Fitting a nanobody to a Bacillota phosphoesterase

A tyrosine sits in a loop of this phosphoesterase from Bacillota, with a lysine on one side and a pair of asparagines on the other. Nearby helices and strands add a mix of nonpolar and charged side chains. The binder is a nanobody, with antigen-binding loops CDR1, CDR2 and CDR3. All structures and binding effects described here are calculated, and none is measured.

Target sequence: MRIGIISDTHIHRHSERLIEFVNRYMENVDMIIHAGDFTSIEVVNVLMKYNNFIGVFGNNDNESIRSVLRDKEILRIMGYKIGIFHGHGEGKTTLERAYDKFKEDRVDIIIFGHSHQPLITTKNKTLMLNPGSPTYKRKGRWYSYILLELKEDGINVAIKFLNK

Starting nanobody: QVQLVESGGGLVQAGDSLRLACAASGITLSRYNTGWFRQAPGKEREYIARIPAYLDYAYYADSVKGRYTISRDNAKNTAYLQMNSLKPEDTANYYCAAARKLKKGLAAAGWDYWGQGTQVTVSS

Modelled complex:
């Protein structure tokens, strides 16, 4: 199973850039996960028209987005338990806040965003995934996203870096 | 070789409940996006509910939210649509559909496999 993971798209109005991104880079995925900060309801509505989309809201998402998405999700896919949380909040690092959100849920994989820093690491035997952003670079060098492949015998995960 | 076979349709009265089944063969249904659609006479096919592949999480159209429940029994390779508080406007031919890959697929064109449908008629 192939999962396209994006976050922090920060698209204010027109969703055409996201549609082009999905058509170009997500052509062979089975699912899209968005870890928050869309930041327009138009973007959420476009993604909701895909047959296999899951999203959570981030700290920059307004009430219209928060009315149709939750702040966290827990999914069970091919025997893997996957937590999704944007990572916003007070104190600690973004990674620590994302980890702590699921500390009592015993998840295998946590997908988060917020920092705009693409990252694959482990914390206490949990796989931690931050895709960065495919459409927004604050001070960063790269646009980015993650491809996650779940197989019966293991996991493939890769950060894809894009210049434009 | 892929078949989706709907069953459980019939004539019921307003306020009744009905459970539709969609038995799949030639595919493992849990590895497919599974959806229910309906088509009333003279109208276009309407999306009503789905369960994404590998998830037990359901989505619903606003027209049926709170009244309909989609589920999937992976051991039986079968999807279900529980319909409660039925109204005459729910009268339609009900279709099960499946798709494997991510598609812009709330419209009928986004789905690869279809059943032949089962008729639900709700009398006033």
């Amino acid at each position: 199973m192939r999962i396209g993971i994006i976050s922090d798209t920060h698209i204010h109005r027109h969703s055409e850039r996201l549609i082009e991104f999905v058509n170009r880079y997500m052509e062979n995925v089975d699912m899209i996960i968005h870890a928050g900060d869309f930041t327009s309801i138009e973007v959420v509505n476009v993604l909701m028209k895909y047959n296999n989309f899951i999203g959570v809201f981030g700290n920059n998402d307004n009430e219209s987005i928060r009315s149709v998405l939750r702040d966290k999700e827990i999914l069970r896919i091919m025997g893997y338990k996957i937590g999704i949380f944007h990572g916003h909040g007070e104190g600690k690092t973004t990674l620590e806040r994302a980890y702590d959100k699921f500390k009592e849920d015993r998840v295998d994989i946590i997908i988060f965003g917020h920092s705009h820093q693409p990252l694959i690491t482990t914390k206490n035997k949990t796989l931690m995934l931050n895709p960065g952003s495919p459409t927004y670079k604050r001070k960063g060098r790269w646009y980015s996203y993650i491809l996650l492949e779940l197989k019966e015998d293991g996991i493939n995960v890769a950060i894809k870096f894009l210049n434009k | 070789q892929v078949q989706l076979v709907e069953s459980g349709g019939g004539l019921v009265q307003a306020g009744d409940s009905l459970r539709l089944a969609c038995a799949a063969s030639g595919i493992t249904l849990s590895r497919y996006n599974t959806g229910w659609f309906r088509q009333a006479p003279g109208k276009e096919r309407e999306y009503i509910a789905r369960i994404p592949a590998y998830l037990d999480y359901a989505y619903y159209a606003d027209s049926v939210k709170g009244r309909y429940t989609i589920s999937r029994d992976n051991a039986k390779n079968t999807a279900y649509l529980q319909m409660n508080s039925l109204k005459p406007e729910d009268t339609a031919n009900y279709y099960c559909a499946a798709a494997r890959k991510l598609k812009k697929g709330l419209a009928a064109a986004g789905w690869d496999y279809w059943g032949q449908g089962t008729q639900v008629t709700v009398s006033s």

Residues are numbered sequentially along each chain, without an antibody numbering scheme. Every mutation is in the nanobody, and each variant is built on and compared with the current lead. At first that is the starting design, which has no reliable modelled position on the target.

What do Asn33Phe in CDR1 and Pro52Asp and Tyr54Val in CDR2 do, when none of the old residues has a known contact? The variant underperforms in silico. It also finds no dependable placement, so there are no contacts to explain the decline, and the mutations are dropped.

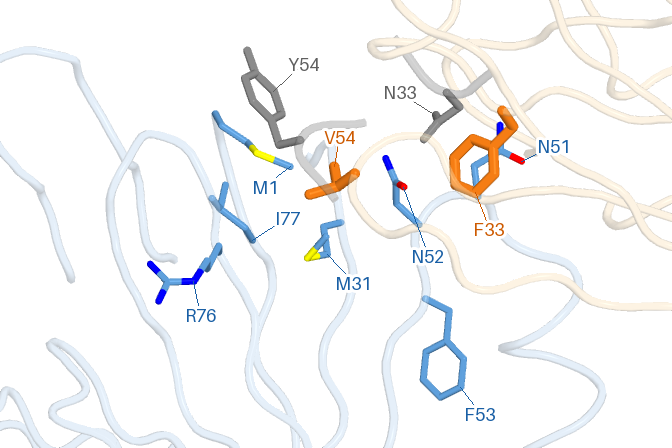
Tyr54Val and Asn33Phe near target Met31, Asn51, Asn52 and Ile77, with old side chains gray, new ones orange and target residues blue. The close-ups each come from a single predicted structure, whose polar contacts are dashed; some don't hold up in repeat predictions, and the text doesn't count them.

How does the nanobody fare with Arg50Lys and Tyr57Asp in CDR2 and Gly105Ser in CDR3, again at positions without established partners? The modelled interaction gets weaker. The chemistry shifts toward shorter charged groups and a less flexible backbone, but with the placement still uncertain, no cause can be assigned.

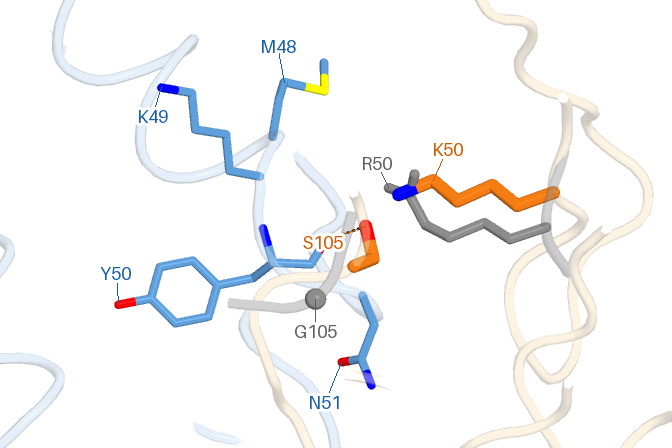
Arg50Lys and Gly105Ser with target Met48, Lys49, Tyr50 and Asn51.

Suppose Tyr57Asp is combined with Arg50Met and Tyr59Trp, all at CDR2 positions whose contacts are unknown: what follows? This variant underperforms in silico and has no trustworthy pose. Tyr57Asp is common to this decline and the previous one, but its companions prevent any separate verdict. The starting design remains the current lead.

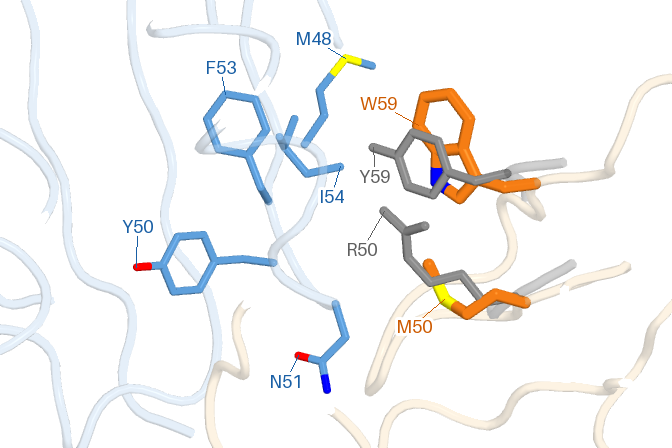
Arg50Met and Tyr59Trp with target Met48, Tyr50, Asn51, Phe53 and Ile54.

What comes of Asn33Asp, Pro52Ala and Lys104Pro, which replace an unplaced residue in each CDR? The modelled interaction gets much stronger, a credible pose appears, and the variant becomes the current lead. The binder's Asp33 rests against target Asn51 and Asn52 and hydrogen bonds with the latter. Its Pro104 lies against target Tyr50, while its Ala52 makes no lasting contact. Proline sits well on aromatic rings and may also stiffen CDR3, though the gain belongs to all three mutations together.

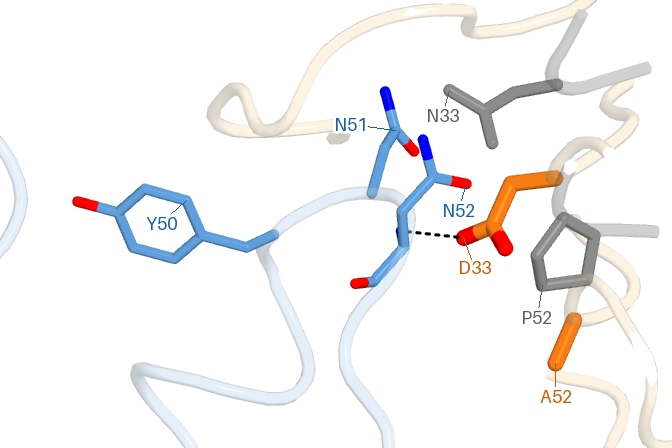
Asn33Asp and Pro52Ala beside target Tyr50, Asn51 and Asn52.

In CDR3, the backbone of Gly105 hydrogen bonds with that of target Lys49, and the backbone of Gly110 with target Asn51. What is the effect of Gly105Arg with Gly110Val? The variant underperforms badly in silico, and the pose becomes uncertain again. Glycine allows close approach and unusual backbone angles, so a side chain at either position may crowd the target or distort the loop. Both glycines stay.

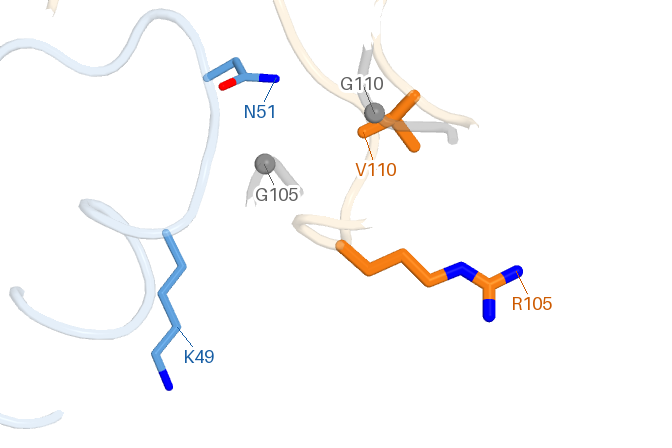
Gly105Arg and Gly110Val laid onto the earlier design's pose, with target Lys49 and Asn51.

Target Asn51 also shares a backbone hydrogen bond with the binder's Lys103 and touches its Trp111. Where do Lys103Leu and Trp111His lead? The modelled interaction gets far weaker, and the pair is discarded. Leu103 keeps the backbone bond and leans on target Asn51, but the smaller His111 loses steady contact. The binder also loses Gly110's bond to target Asn51 and Lys101's salt bridge with target Asp30. The broad tryptophan ring may brace this arrangement, although its role is not tested alone.

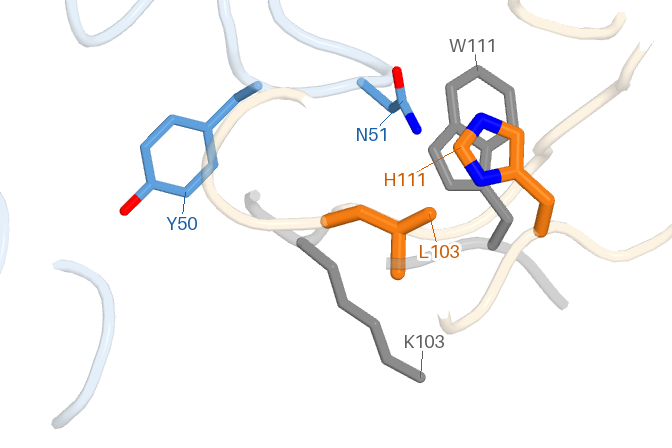
Lys103Leu and Trp111His with target Tyr50 and Asn51.

The binder's Tyr59 lies against target Met48, while its Leu102 touches target Val29, Ile32 and Tyr50 and bonds to the Val29 backbone. How do Tyr59Thr and Leu102Ile compare? They underperform by a wide margin in silico and are not kept. Thr59 no longer reaches the target. Ile102 touches more of it, including Asp30, Met31 and Asn52, yet lacks the backbone bond. Branching close to the backbone may disturb that bond, and the lost ring at position 59 could matter as much.

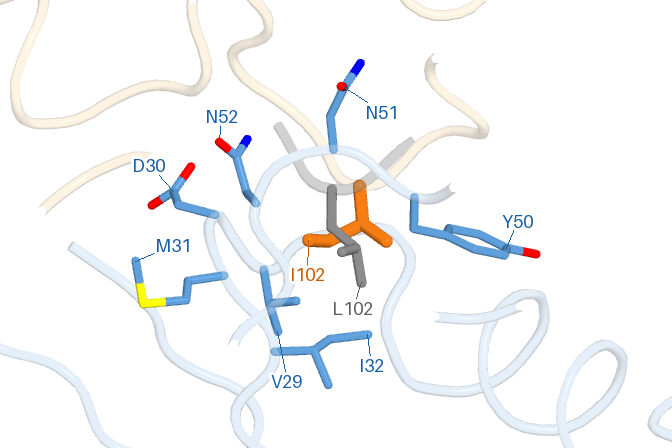
Leu102Ile among target Val29, Asp30, Met31, Ile32 and Tyr50.

Ala108 in CDR3 has no regular partner on the target, so what does Ala108Pro do? The variant outperforms in silico and becomes the current lead. Pro108 makes no steady contact either, so contacts do not explain the gain. The proline ring may help hold CDR3 in a shape that suits the site.

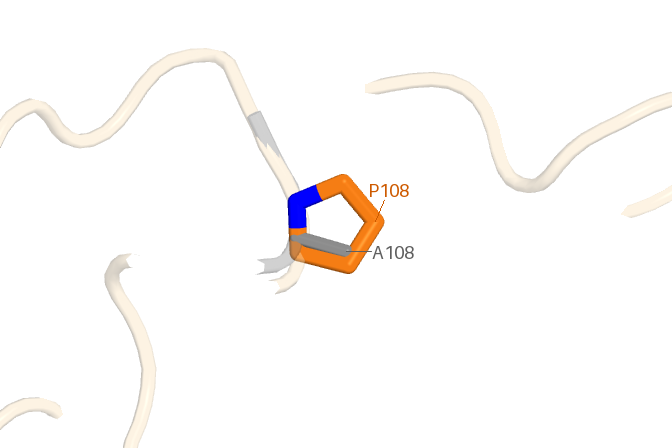
Ala108Pro, with no target residue close enough to be drawn.

In CDR2, Leu55 touches target Ile54, Glu73 and Leu75, and Tyr57 hydrogen bonds to target Arg70 and Glu73. What happens with Leu55Ile and Tyr57Leu? The modelled interaction gets stronger, and both mutations are carried forward. Ile55 keeps target Ile54 and Glu73, while Leu57 settles against target Met48, Val68 and Leu69. The binder's Tyr59 also gains contact with target Lys49. Burying nonpolar surface plausibly repays the loss of hydrogen bonds that water could supply instead.

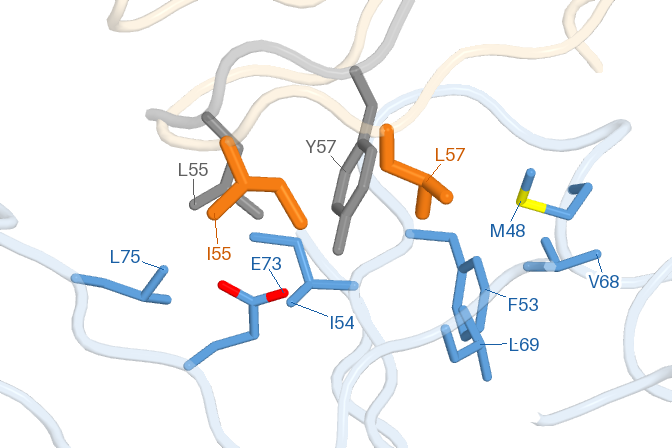
Tyr57Leu and Leu55Ile with target Met48, Ile54, Val68, Leu69 and Glu73.

With the binder's Ile55 and Leu57 seated this way and its Asp33 bonded to the backbone of target Asn52, what do Asp33Asn, Ile55Leu and Leu57Ile produce? The variant underperforms sharply in silico and is set aside. Asn33 bonds to the backbone of target Asn51 instead, and Leu55 trades target Glu73 for Leu75. Ile57 leaves the nonpolar patch and only grazes target Ile54 and Glu73. These similar side chains seem to shift the fit of the loops, though their separate effects are unresolved.

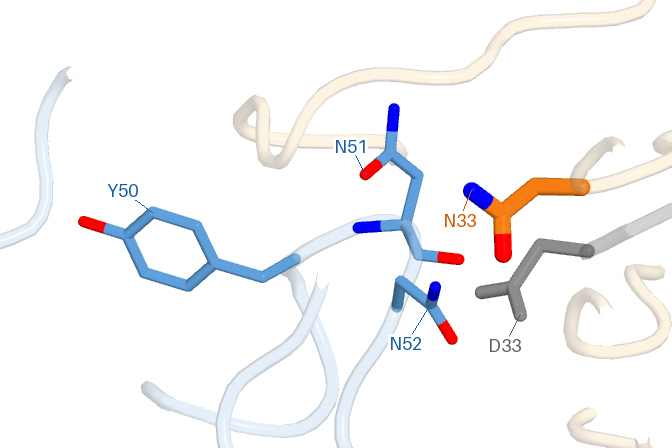
Asp33Asn beside target Tyr50, Asn51 and Asn52.

The binder's Ala53 brushes target Asn52 and Ile54, and its Ala58 brushes Met48. Its Leu102 sits against target Val29, Ile32 and Tyr50, with backbone bonds to Val29 and Asp30. What results from Ala53Gly, Ala58Thr and Leu102Phe? This combination outperforms in silico and takes over as the current lead. Phe102 preserves those contacts and also reaches target Val22 and Met31. Gly53 and Thr58 remain marginal, while the binder's Tyr54 gains contact with target Ile54. Fuller occupation of a nonpolar pocket is a likely contribution, but Phe102 cannot be credited alone.

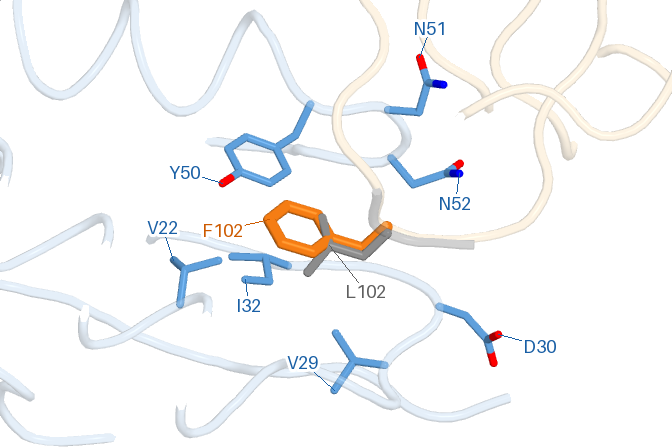
Leu102Phe with target Val22, Val29, Asp30, Ile32 and Tyr50.

What does Ile55Leu do by itself, at a position touching target Ile54 and Glu73? The modelled interaction gets much weaker, so isoleucine stays. Leu55 touches the same residues, but the binder's Leu57 loses target Met48, Phe53 and Leu69. Since only the branching changes, isoleucine's shape probably helps position CDR2 so that its neighbour can reach the nonpolar patch.

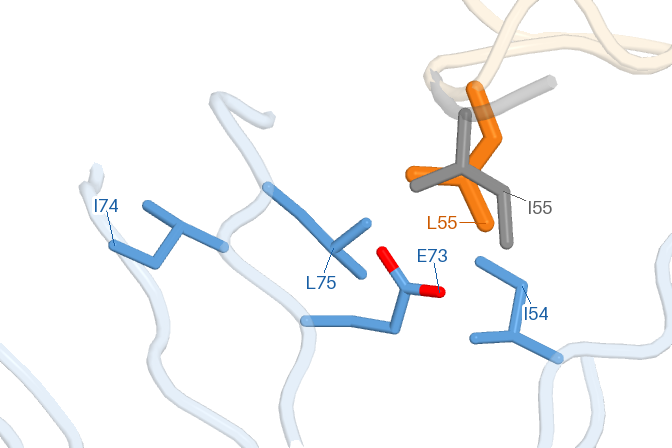
Ile55Leu with target Ile54, Glu73, Ile74 and Leu75.

And if Ile55Leu is joined by Phe102Leu, replacing the ring that reaches target Val22 and Met31? The variant underperforms heavily in silico and is rejected. Leu102 keeps its backbone bonds but gives up those deeper contacts. Leu55 adds target Leu75, while the binder's Leu57 again loses target Phe53. Because Ile55Leu is already very costly alone, this result does not establish the value of phenylalanine.

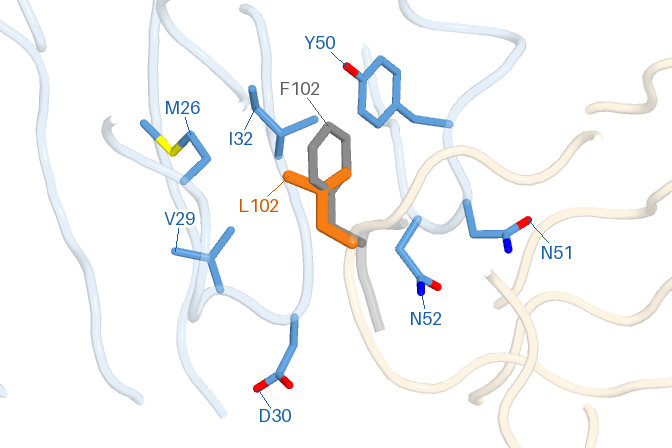
Phe102Leu with target Met26, Val29, Asp30, Ile32 and Tyr50.

The binder's Lys103 meets target Asn51 through a bond between their backbones. What is the outcome of Lys103Ile? The modelled interaction gets far weaker, no reliable pose remains, and lysine is retained. Leucine here earlier preserved the bond, albeit in a poor variant, so isoleucine's branching next to the backbone may be disruptive. Loss of the lysine's charge could contribute in both cases.

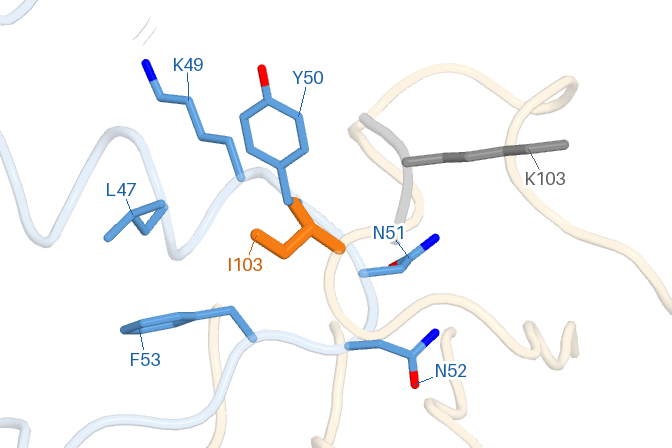
Lys103Ile laid onto the earlier design's pose, near target Lys49, Tyr50, Asn51 and Asn52.

The binder's Ile55 touches target Ile54 and Glu73, and its Tyr59 covers target Met48 and Lys49. How do Ile55Tyr and Tyr59Asp fare? They underperform greatly in silico, leaving the current lead in place. Asp59 forms a salt bridge with target Lys49 but abandons Met48. Tyr55 keeps the old partners, yet the binder's Leu57 loses target Phe53 and Leu69. An exposed charge pair apparently cannot offset the disturbed nonpolar packing.

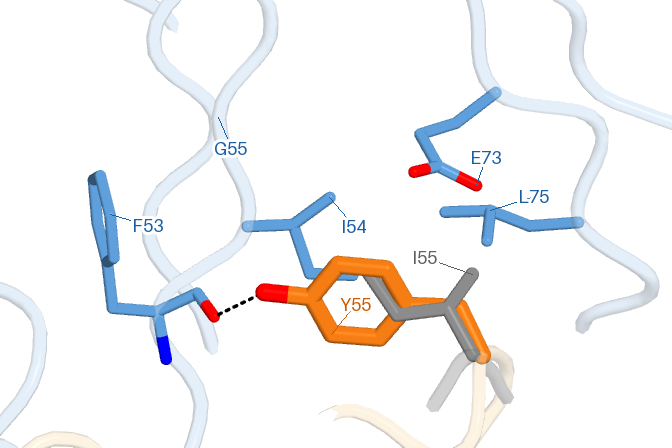
Ile55Tyr with target Phe53, Ile54, Glu73 and Leu75.

The best design overall carries Asn33Asp, Pro52Ala, Ala53Gly, Leu55Ile, Tyr57Leu, Ala58Thr, Leu102Phe, Lys104Pro and Ala108Pro. It far outperforms the start in silico and has a confidently predicted interface.

Final nanobody: QVQLVESGGGLVQAGDSLRLACAASGITLSRYDTGWFRQAPGKEREYIARIAGYIDLTYYADSVKGRYTISRDNAKNTAYLQMNSLKPEDTANYYCAAARKFKPGLAPAGWDYWGQGTQVTVSS

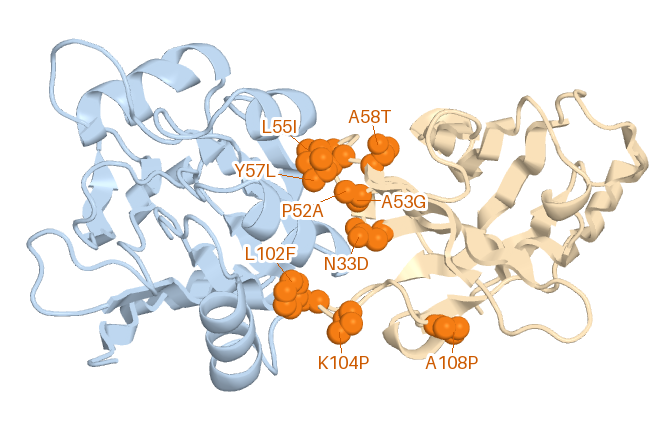
The whole final complex, with the target pale blue, the binder pale orange and side chains that differ from the start as orange spheres.

The predictions favor a binder whose CDR3 backbone hydrogen bonds along the target's Lys49 to Asn52 loop. On the binder, that goes with glycine at 105 and 110, lysine at 103, proline at 104 and 108, and a broad ring at 111, supported by Asp33 and Arg50. The binder's Lys101 pairs with target Asp30, and a large nonpolar side chain at 102, phenylalanine in the best design, fills the pocket around target Val29, Ile32 and Tyr50.

In CDR2, the predictions favor Ile55 against target Ile54, Leu57 against target Met48, Phe53 and Leu69, and an aromatic residue at 59 over target Met48 and Lys49. The binder's Tyr54 covers target Met1, Met31 and Ile77. The clearest mutations to avoid are Ile55Leu and Lys103Ile, each very costly alone in the models. Evidence from combined mutations also argues against bulky replacements for the CDR3 glycines, smaller residues at 59 or 111, and isoleucine at 57 or 102.